Fitting a nanobody to a DUF1465 family protein

The surface this nanobody covers, on a DUF1465 family protein from Rhodospirillales, is a largely hydrophobic patch of helices flanked by the target's N-terminus and C-terminal tail.

The target sequence is MATIEFYDRTMSETMGLLVDARRYLSDRAESDTRGLSIDQGLASSVETMRLVSRLTEALAWLLTHRAVLTGELTLDEALSPERRLGGHTLCGRDTTDDMRTMPPDFQKLMARSLELYQRIAHLDAQVSKRVTQPGESGSWPPERGSGQA

The starting nanobody is QVQLVESGGGLVQAGGSLRLSCAASGFTFYILVMAWFRRAPGKEREFVAAIRTVKGSTFYTDSVKGRFTISRDHAKNTVSLQMNSLRPEDTAVYYCAASHKYDGPEVEEEYNYWGQGTRVTVSA

Here is the predicted structure of the unmutated complex.
């Protein structure tokens, strides 16, 4: 069963990665990108957008689903299109080949963000599949017709 | 898909105690409420107790308050019903139920999954 502890641990992981990404972008990104070609610089900018989008989508998803566990949202609301995990085209892409010319610390951030996003994407799909197949409303288990009456 | 398996039923004398357990397996990720219902011979099924799995809020039908305690073991995906001071009118088949819905813990129509039941017989 889902637990607040699970969401809090995963949220802490996401926030830690956001902090690491912010520190990299603030402190080292310019230095690490100095001397890149125009094409390499554009690729770096696209990858930075991908990194941020992955973490933003993950955090929004985690906050939404934590709210379901506390009763602040219904599960139906959490599974609405606007609250489903988004960004599959941009965020789900494995860009390992595109990243081989990128700085090593940035490559590590990209790999960590992909792993996190994919875990949450898998969970989002499982929740949607497993809980949008409701039993028939008002349906009961058959009455016990066993000899235990 | 969630499977619920009850255990702990049996024969007990009035005034005695029993502990029922319900093990949940399968995809239990968004089970928000678990509950016990019971059906006495010749009667309709009635609510006994429920627990909200995250907040731990508990709900009891009046006839069992102070005698029955529902609890959850988060690590084991189990819900238990400790039944003390048992009376002959507690004789029934006890069913475990689970819901994806937070509201209406005593409303049997809100429950998505049901166990097969475990028999409790309380002799005078």
């Amino acid at each position: 069963m889902a637990t607040i502890e699970f969401y809090d641990r995963t949220m802490s992981e996401t926030m830690g990665l956001l902090v690491d990404a912010r520190r990299y972008l603030s402190d080292r990104a310019e230095s690490d990108t100095r001397g890149l070609s125009i094409d390499q610089g554009l690729a770096s900018s696209v990858e930075t957008m991908r990194l941020v989008s992955r973490l933003t989508e993950a955090l929004a998803w985690l906050l939404t689903h934590r709210a379901v566990l506390t009763g602040e949202l219904t599960l139906d609301e959490a599974l609405s299109p606007e609250r489903r995990l988004g960004g599959h085209t941009l965020c789900g892409r494995d860009t390992t080949d595109d990243m081989r010319t990128m700085p090593p610390d940035f490559q590590k951030l990209m790999a960590r963000s992909l792993e996190l996003y994919q875990r949450i994407a898998h969970l989002d799909a499982q929740v949607s599949k497993r809980v949008t197949q409701p039993g028939e409303s008002g349906s009961w288990p058959p009455e016990r017709g066993s000899g235990q009456a | 898909q969630v499977q619920l398996v009850e255990s702990g039923g049996g024969l007990v004398q009035a005034g005695g105690s029993l502990r029922l357990s319900c093990a949940a397996s399968g995809f239990t990720f968004y089970i928000l409420v678990m509950a016990w219902f019971r059906r006495a011979p010749g009667k309709e099924r009635e609510f006994v107790a429920a627990i909200r799995t995250v907040k731990g809020s508990t709900f009891y039908t009046d006839s069992v308050k102070g005698r029955f305690t529902i609890s959850r073991d988060h690590a084991k995906n189990t819900v238990s019903l400790q039944m003390n001071s048992l009376r002959p009118e507690d004789t029934a088949v006890y069913y475990c139920a689970a819901s994806h819905k937070y509201d209406g813990p005593e409303v049997e129509e809100e429950y998505n999954y049901w166990g097969q039941g475990t028999r409790v017989t309380v002799s005078a």

All structures and effects on binding here are computed, not measured. Numbering runs sequentially along each chain and follows no antibody scheme. Every mutation is in the binder, and each variant is compared with its parent sequence, the best design so far.

Is a variant with phenylalanine 27 to leucine, tyrosine 30 to arginine and tyrosine 102 to tryptophan predicted to outperform the starting nanobody? No, it falls far short, with no reliable pose. In the parent, Phe27 lies against target Gln126, Val127 and Arg130, and Tyr102 against target Thr70 and Gly71. Tyr30 hydrogen-bonds to target Tyr7 and His65 amid leucines and valines, probably a poor home for arginine's charge.

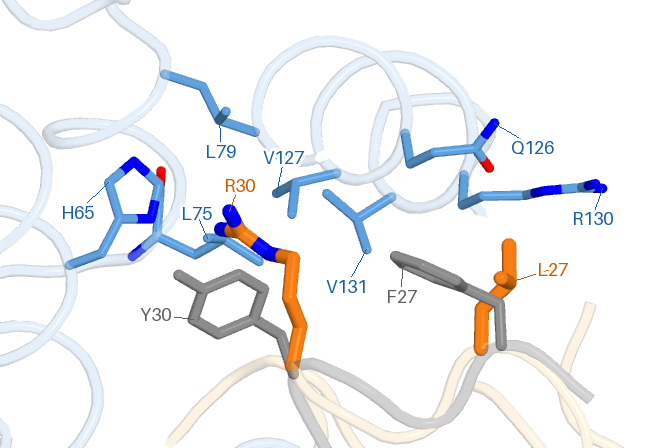
Tyrosine 30 to arginine and phenylalanine 27 to leucine are overlaid on the parent pose, with old side chains gray, new ones orange and target residues, including His65 and Val127, blue. These views use one predicted model apiece and draw its polar contacts as dashes; the text follows the consensus of the predictions, so the two can differ.

With phenylalanine 29 to leucine, histidine 100 to arginine and glutamate 108 to proline, would the modelled binder hold on more firmly? No, about as firmly, so the parent stays. Position 29 trades target Phe6, Tyr7 and Leu123 for Thr3, position 100 loosens against target Leu75 and Val131, and position 108 still has no lasting contact. These losses leave the tie unexplained.

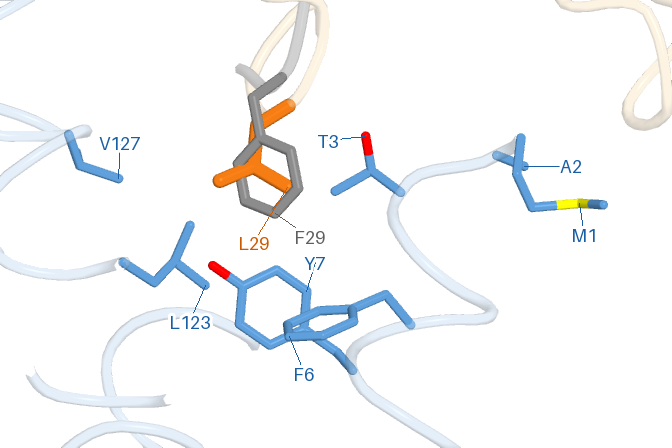
Phenylalanine 29 to leucine is shown with target Thr3, Phe6 and Tyr7.

Suppose you might order glutamate 108 to alanine, glutamate 109 to glycine and asparagine 112 to alanine: is predicted binding better or worse? Better, and all three carry forward. Previously none held a steady contact; now Ala108 grazes target Trp140, and Ala112 target Ser137 and Gly138. Binder Phe37 also meets that tryptophan, while Tyr102 gives up target Thr70 and hydrogen-bonds to the Leu69 backbone. Smaller, uncharged side chains in CDR3, the third binding loop, may let the tail settle closer.

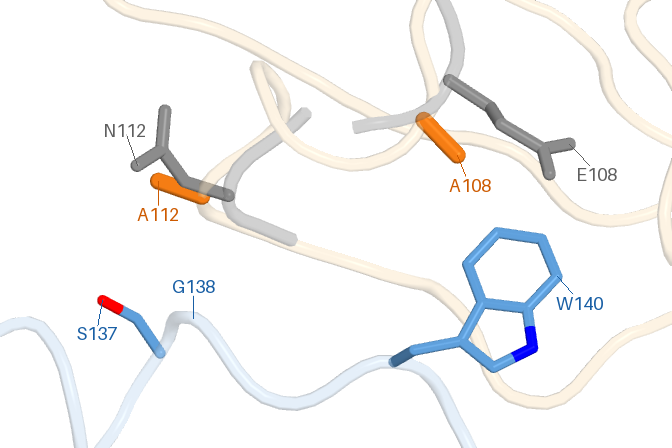
Asparagine 112 to alanine and glutamate 108 to alanine appear with target Ser137, Gly138 and Trp140.

True or false: tyrosine 30 to phenylalanine with alanine 112 to asparagine is predicted to beat the parent sequence? False, it does far worse and finds no dependable pose. Phenylalanine lacks the hydroxyl that bonds to target Tyr7 and His65. Since Asn112 merely restores a starting residue, that missing hydroxyl is the likelier cause.

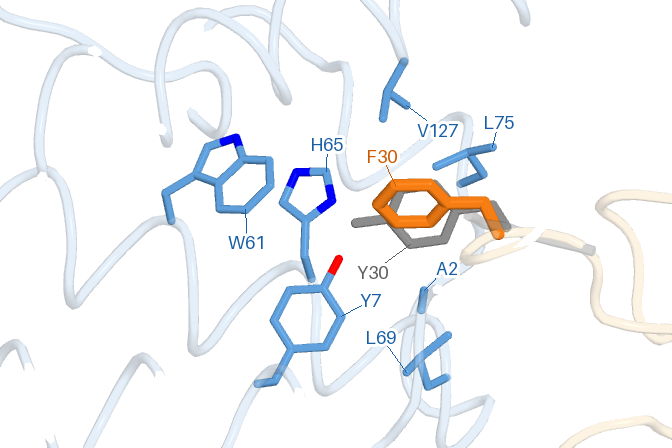
Tyrosine 30 to phenylalanine is overlaid on the parent pose beside target Tyr7 and His65.

Does tyrosine 30 to serine with tyrosine 113 to alanine improve computed binding? No, it underperforms badly, and its placement is uncertain. Serine is probably too short to reach Tyr30's hydrogen-bond partners or fill the space among target Val68, Leu69 and Leu75. Binder Tyr113 only skims target Arg130 in the parent.

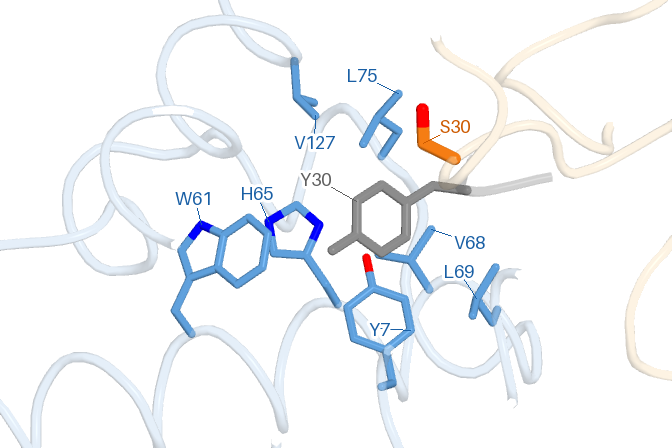
Tyrosine 30 to serine is shown with target Tyr7, His65 and Leu69.

Given histidine 100 to aspartate and tyrosine 113 to threonine, would the predicted hold be firmer? Yes, and this becomes the parent sequence. Position 100 stays against target Leu75, position 113 loses its light touch on target Arg130, and binder Lys55 gains contact with target Thr70. A negative charge near that arginine plausibly helps, though neither mutation is tested alone.

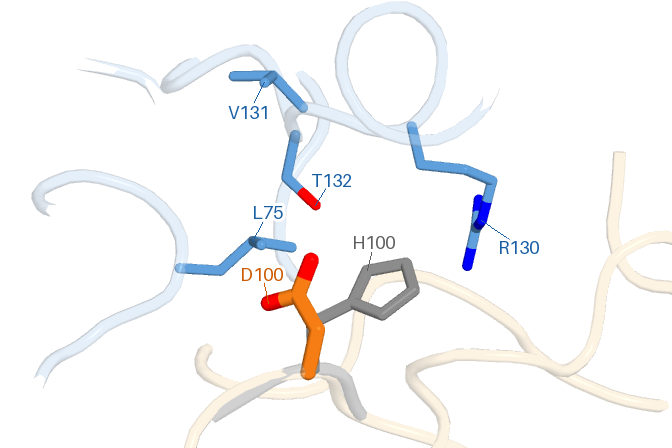
Histidine 100 to aspartate appears with target Leu75 and Arg130.

Before ordering phenylalanine 27 to histidine with tyrosine 111 to arginine, should you expect better or worse binding? Much worse. Position 27 exchanges target Gln126, Val127 and Arg130 for Lys129. Position 111, formerly brushing the tail, now puts a positive charge near target Arg130. Lost packing and repulsion may both contribute.

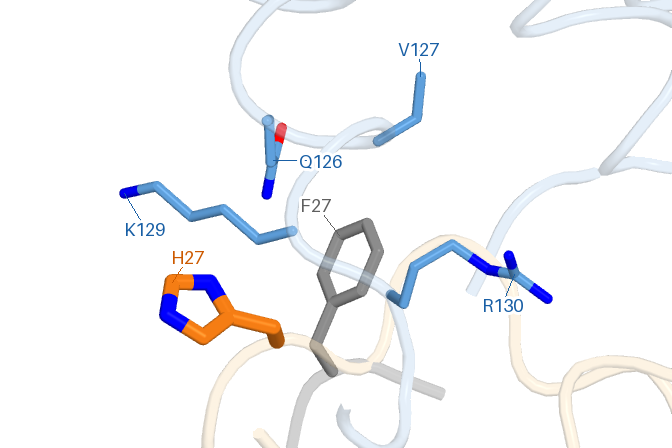
Phenylalanine 27 to histidine is shown with target Gln126, Val127, Lys129 and Arg130.

True or false: threonine 28 to leucine, tyrosine 30 to serine and valine 54 to tyrosine together improve predicted binding? False, it drops sharply, leaving no trustworthy pose. In the parent, Thr28 hydrogen-bonds to the backbone of target Met1, and Val54 rests on target Ile4 and Leu69. Losing Tyr30 could be enough, but bulk at the other sites may add harm.

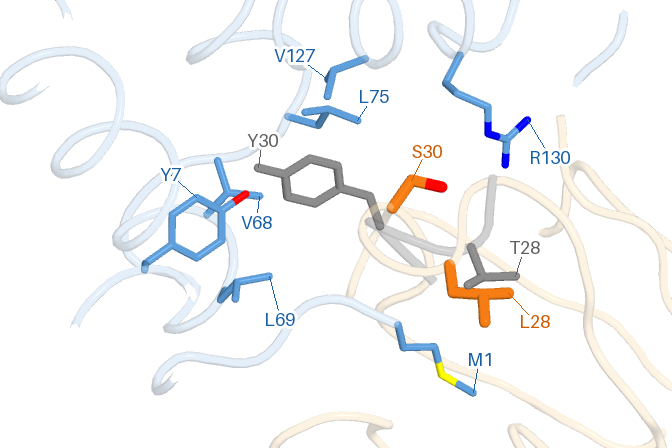
Tyrosine 30 to serine and threonine 28 to leucine are overlaid on the parent pose near target Met1, Tyr7 and Leu69.

Is phenylalanine 29 to leucine, with tyrosine 102 to glycine and alanine 108 to proline, expected to outperform the parent sequence? No, it fares far worse and cannot be placed reliably. Glycine removes a ring that lies on target Leu69 and Gly71, leucine shrinks the side chain facing target Phe6, and proline constrains the loop near target Trp140. This variant cannot separate their effects.

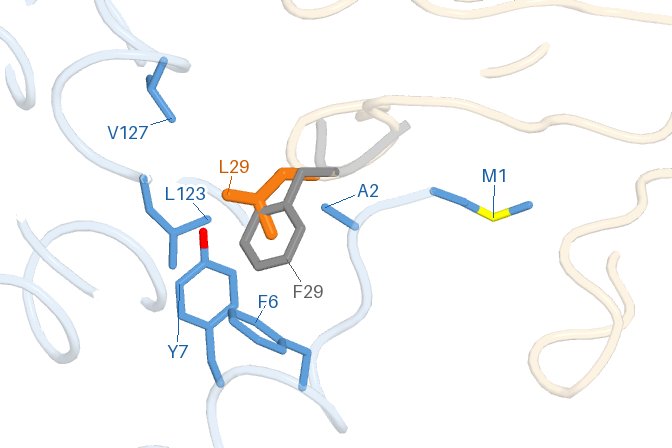
Phenylalanine 29 to leucine appears with target Phe6, Tyr7 and Leu123.

Would threonine 53 to methionine, alanine 108 to asparagine and glutamate 110 to asparagine tighten the modelled grip? No, it loosens, and the pose shifts. Position 53 leaves target Met1, and binder Thr28 and Phe29 lose their hydrogen bonds to the target's N-terminal backbone. Contacts at 108 and 110 hardly change, which casts suspicion on the longer methionine.

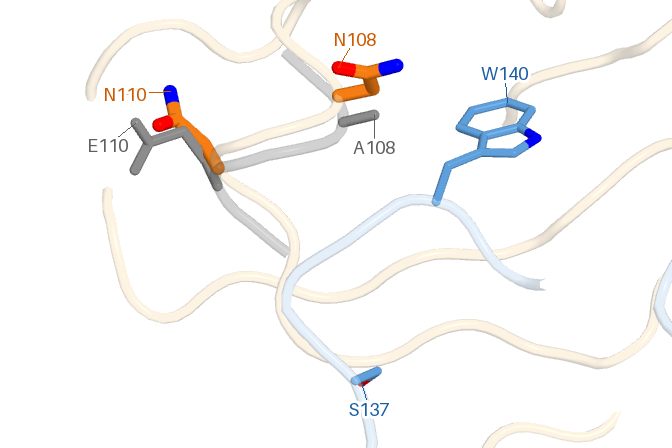
Alanine 108 to asparagine and glutamate 110 to asparagine are shown with target Ser137 and Trp140.

If you order phenylalanine 29 to tyrosine, tyrosine 30 to valine and valine 54 to leucine, is the forecast for binding better or worse? Far worse, with no settled pose. Valine cannot supply Tyr30's side-chain hydrogen bonds, and the larger residues at 29 and 54 might crowd the target's first helix.

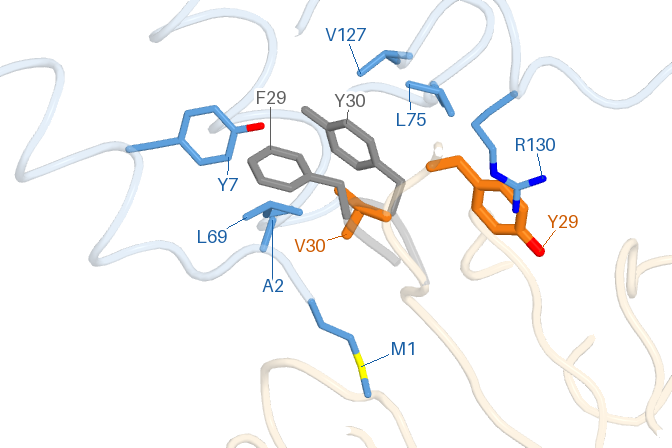
Tyrosine 30 to valine and phenylalanine 29 to tyrosine are overlaid on the parent pose near target Tyr7, Leu69 and Val127.

True or false: phenylalanine 27 to tyrosine, isoleucine 31 to threonine and threonine 53 to leucine give stronger computed binding? False, it is far weaker, and no convincing pose emerges. The parent's Ile31 and Thr53 both touch target Met1. Disturbing that nest may be costly, as may adding a hydroxyl to the ring beside target Val127.

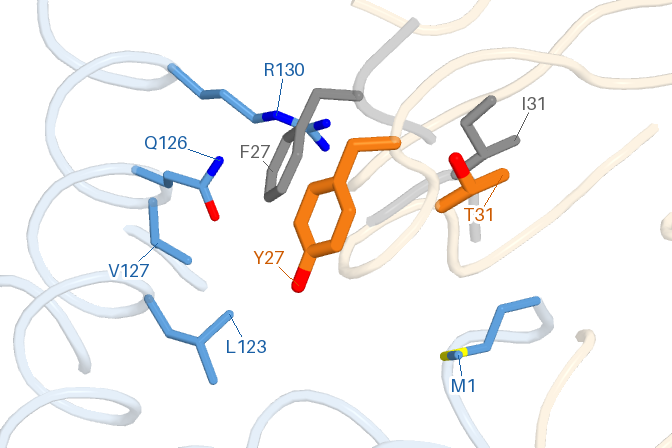
Phenylalanine 27 to tyrosine and isoleucine 31 to threonine appear with target Met1, Gln126 and Val127.

Does tyrosine 102 to glycine with alanine 108 to proline outperform the parent sequence in predicted binding? No, it underperforms severely and lacks a clear pose, even with Phe29 intact. Pro108 appears in the earlier tie, albeit in another background, so the likelier cause is losing Tyr102, which covers target Leu69 and hydrogen-bonds to its backbone.

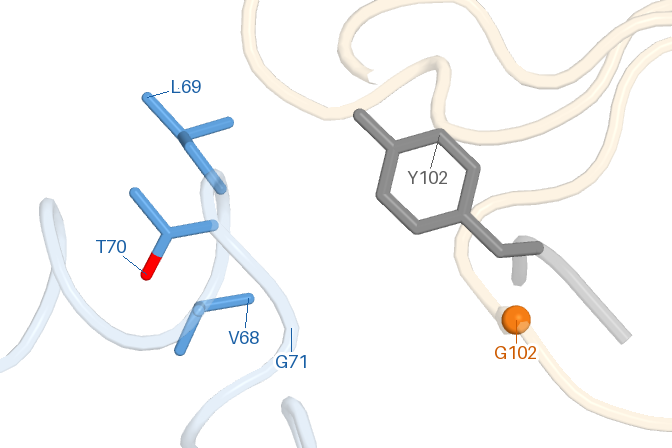
Tyrosine 102 to glycine is shown with target Leu69, Thr70 and Gly71.

With phenylalanine 29 to isoleucine and glycine 109 to glutamate, would the binder be expected to hold more firmly? No, less firmly. Ile29 keeps target Phe6 and Tyr7 and adds Thr3, but loses Ala2 and Leu123. Binder Thr28 loses its hydrogen bond to target Met1, Ile31 leaves that residue, and position 109 stops brushing the tail. Either end of the interface could be responsible.

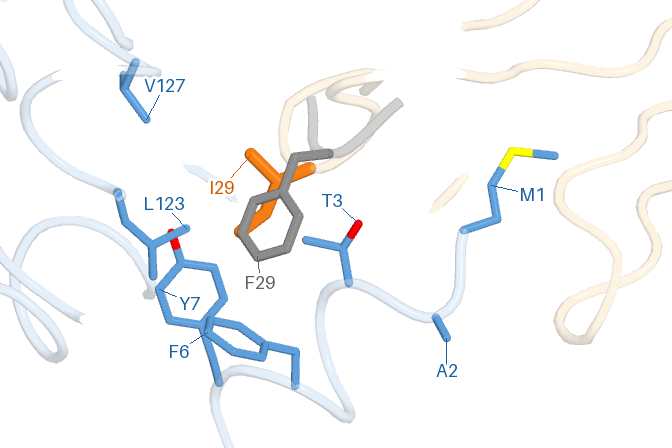
Phenylalanine 29 to isoleucine appears with target Ala2, Thr3, Phe6 and Tyr7.

You are weighing an order for phenylalanine 29 to leucine, threonine 53 to valine and aspartate 103 to asparagine: is predicted binding better or worse? Better, and all three are kept. Leu29 retains only target Phe6, Val53 stays on target Met1, and position 103 still makes no steady contact. However, binder Ile31 gains a backbone hydrogen bond to target Ala2, Val54 reaches that alanine, and His74 meets target Met1. A snugger fit around the N-terminus may outweigh the losses, which include binder Lys55's hold on target Thr70.

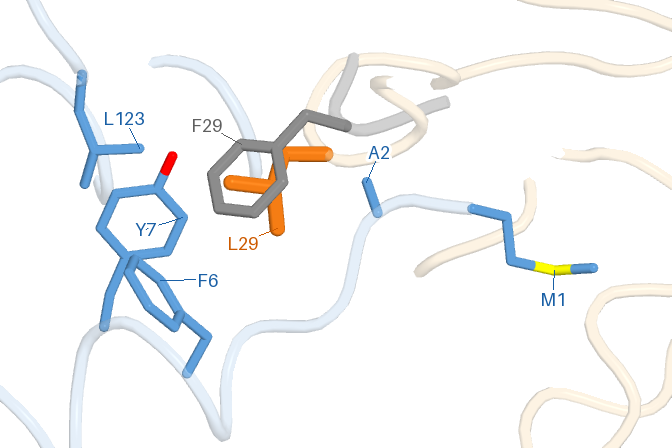
Phenylalanine 29 to leucine is shown with target Met1, Ala2 and Phe6.

This last variant is the best overall, predicted to bind far better than the start, with moderate confidence in its interface. It carries Leu29, Val53, Asp100, Asn103, Ala108, Gly109, Ala112 and Thr113.

Its sequence is QVQLVESGGGLVQAGGSLRLSCAASGFTLYILVMAWFRRAPGKEREFVAAIRVVKGSTFYTDSVKGRFTISRDHAKNTVSLQMNSLRPEDTAVYYCAASDKYNGPEVAGEYATWGQGTRVTVSA

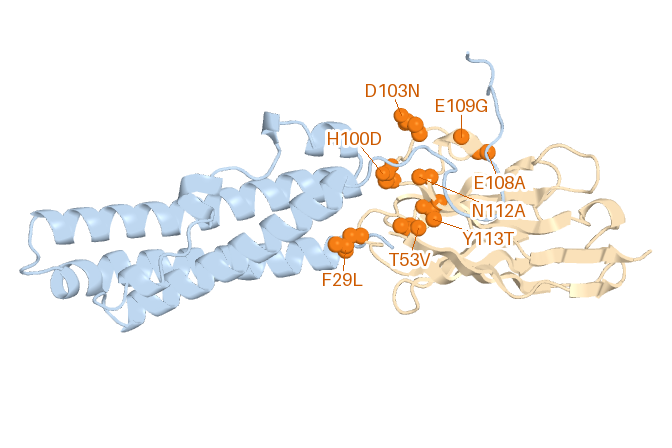
The final complex shows the target in pale blue and the binder in pale orange, with changed side chains as orange spheres.

The predictions favor three aromatic anchors on the binder: Tyr30 bonding to target Tyr7 and His65, Phe27 against target Gln126 and Val127, and Tyr102 over target Leu69. Every variant replacing one fares far worse, though always alongside other mutations. Around the target's N-terminus, they favor Thr28, Ile31, a compact valine or threonine at 53, and leucine or phenylalanine at 29.

In CDR3 they favor small residues at 108, 109 and 112, beside the target's tail, and aspartate at 100, which forms a salt bridge with target Arg130 in the final model. They argue against positive charge near that arginine, long side chains at 53, and even conservative substitutes for the aromatic anchors.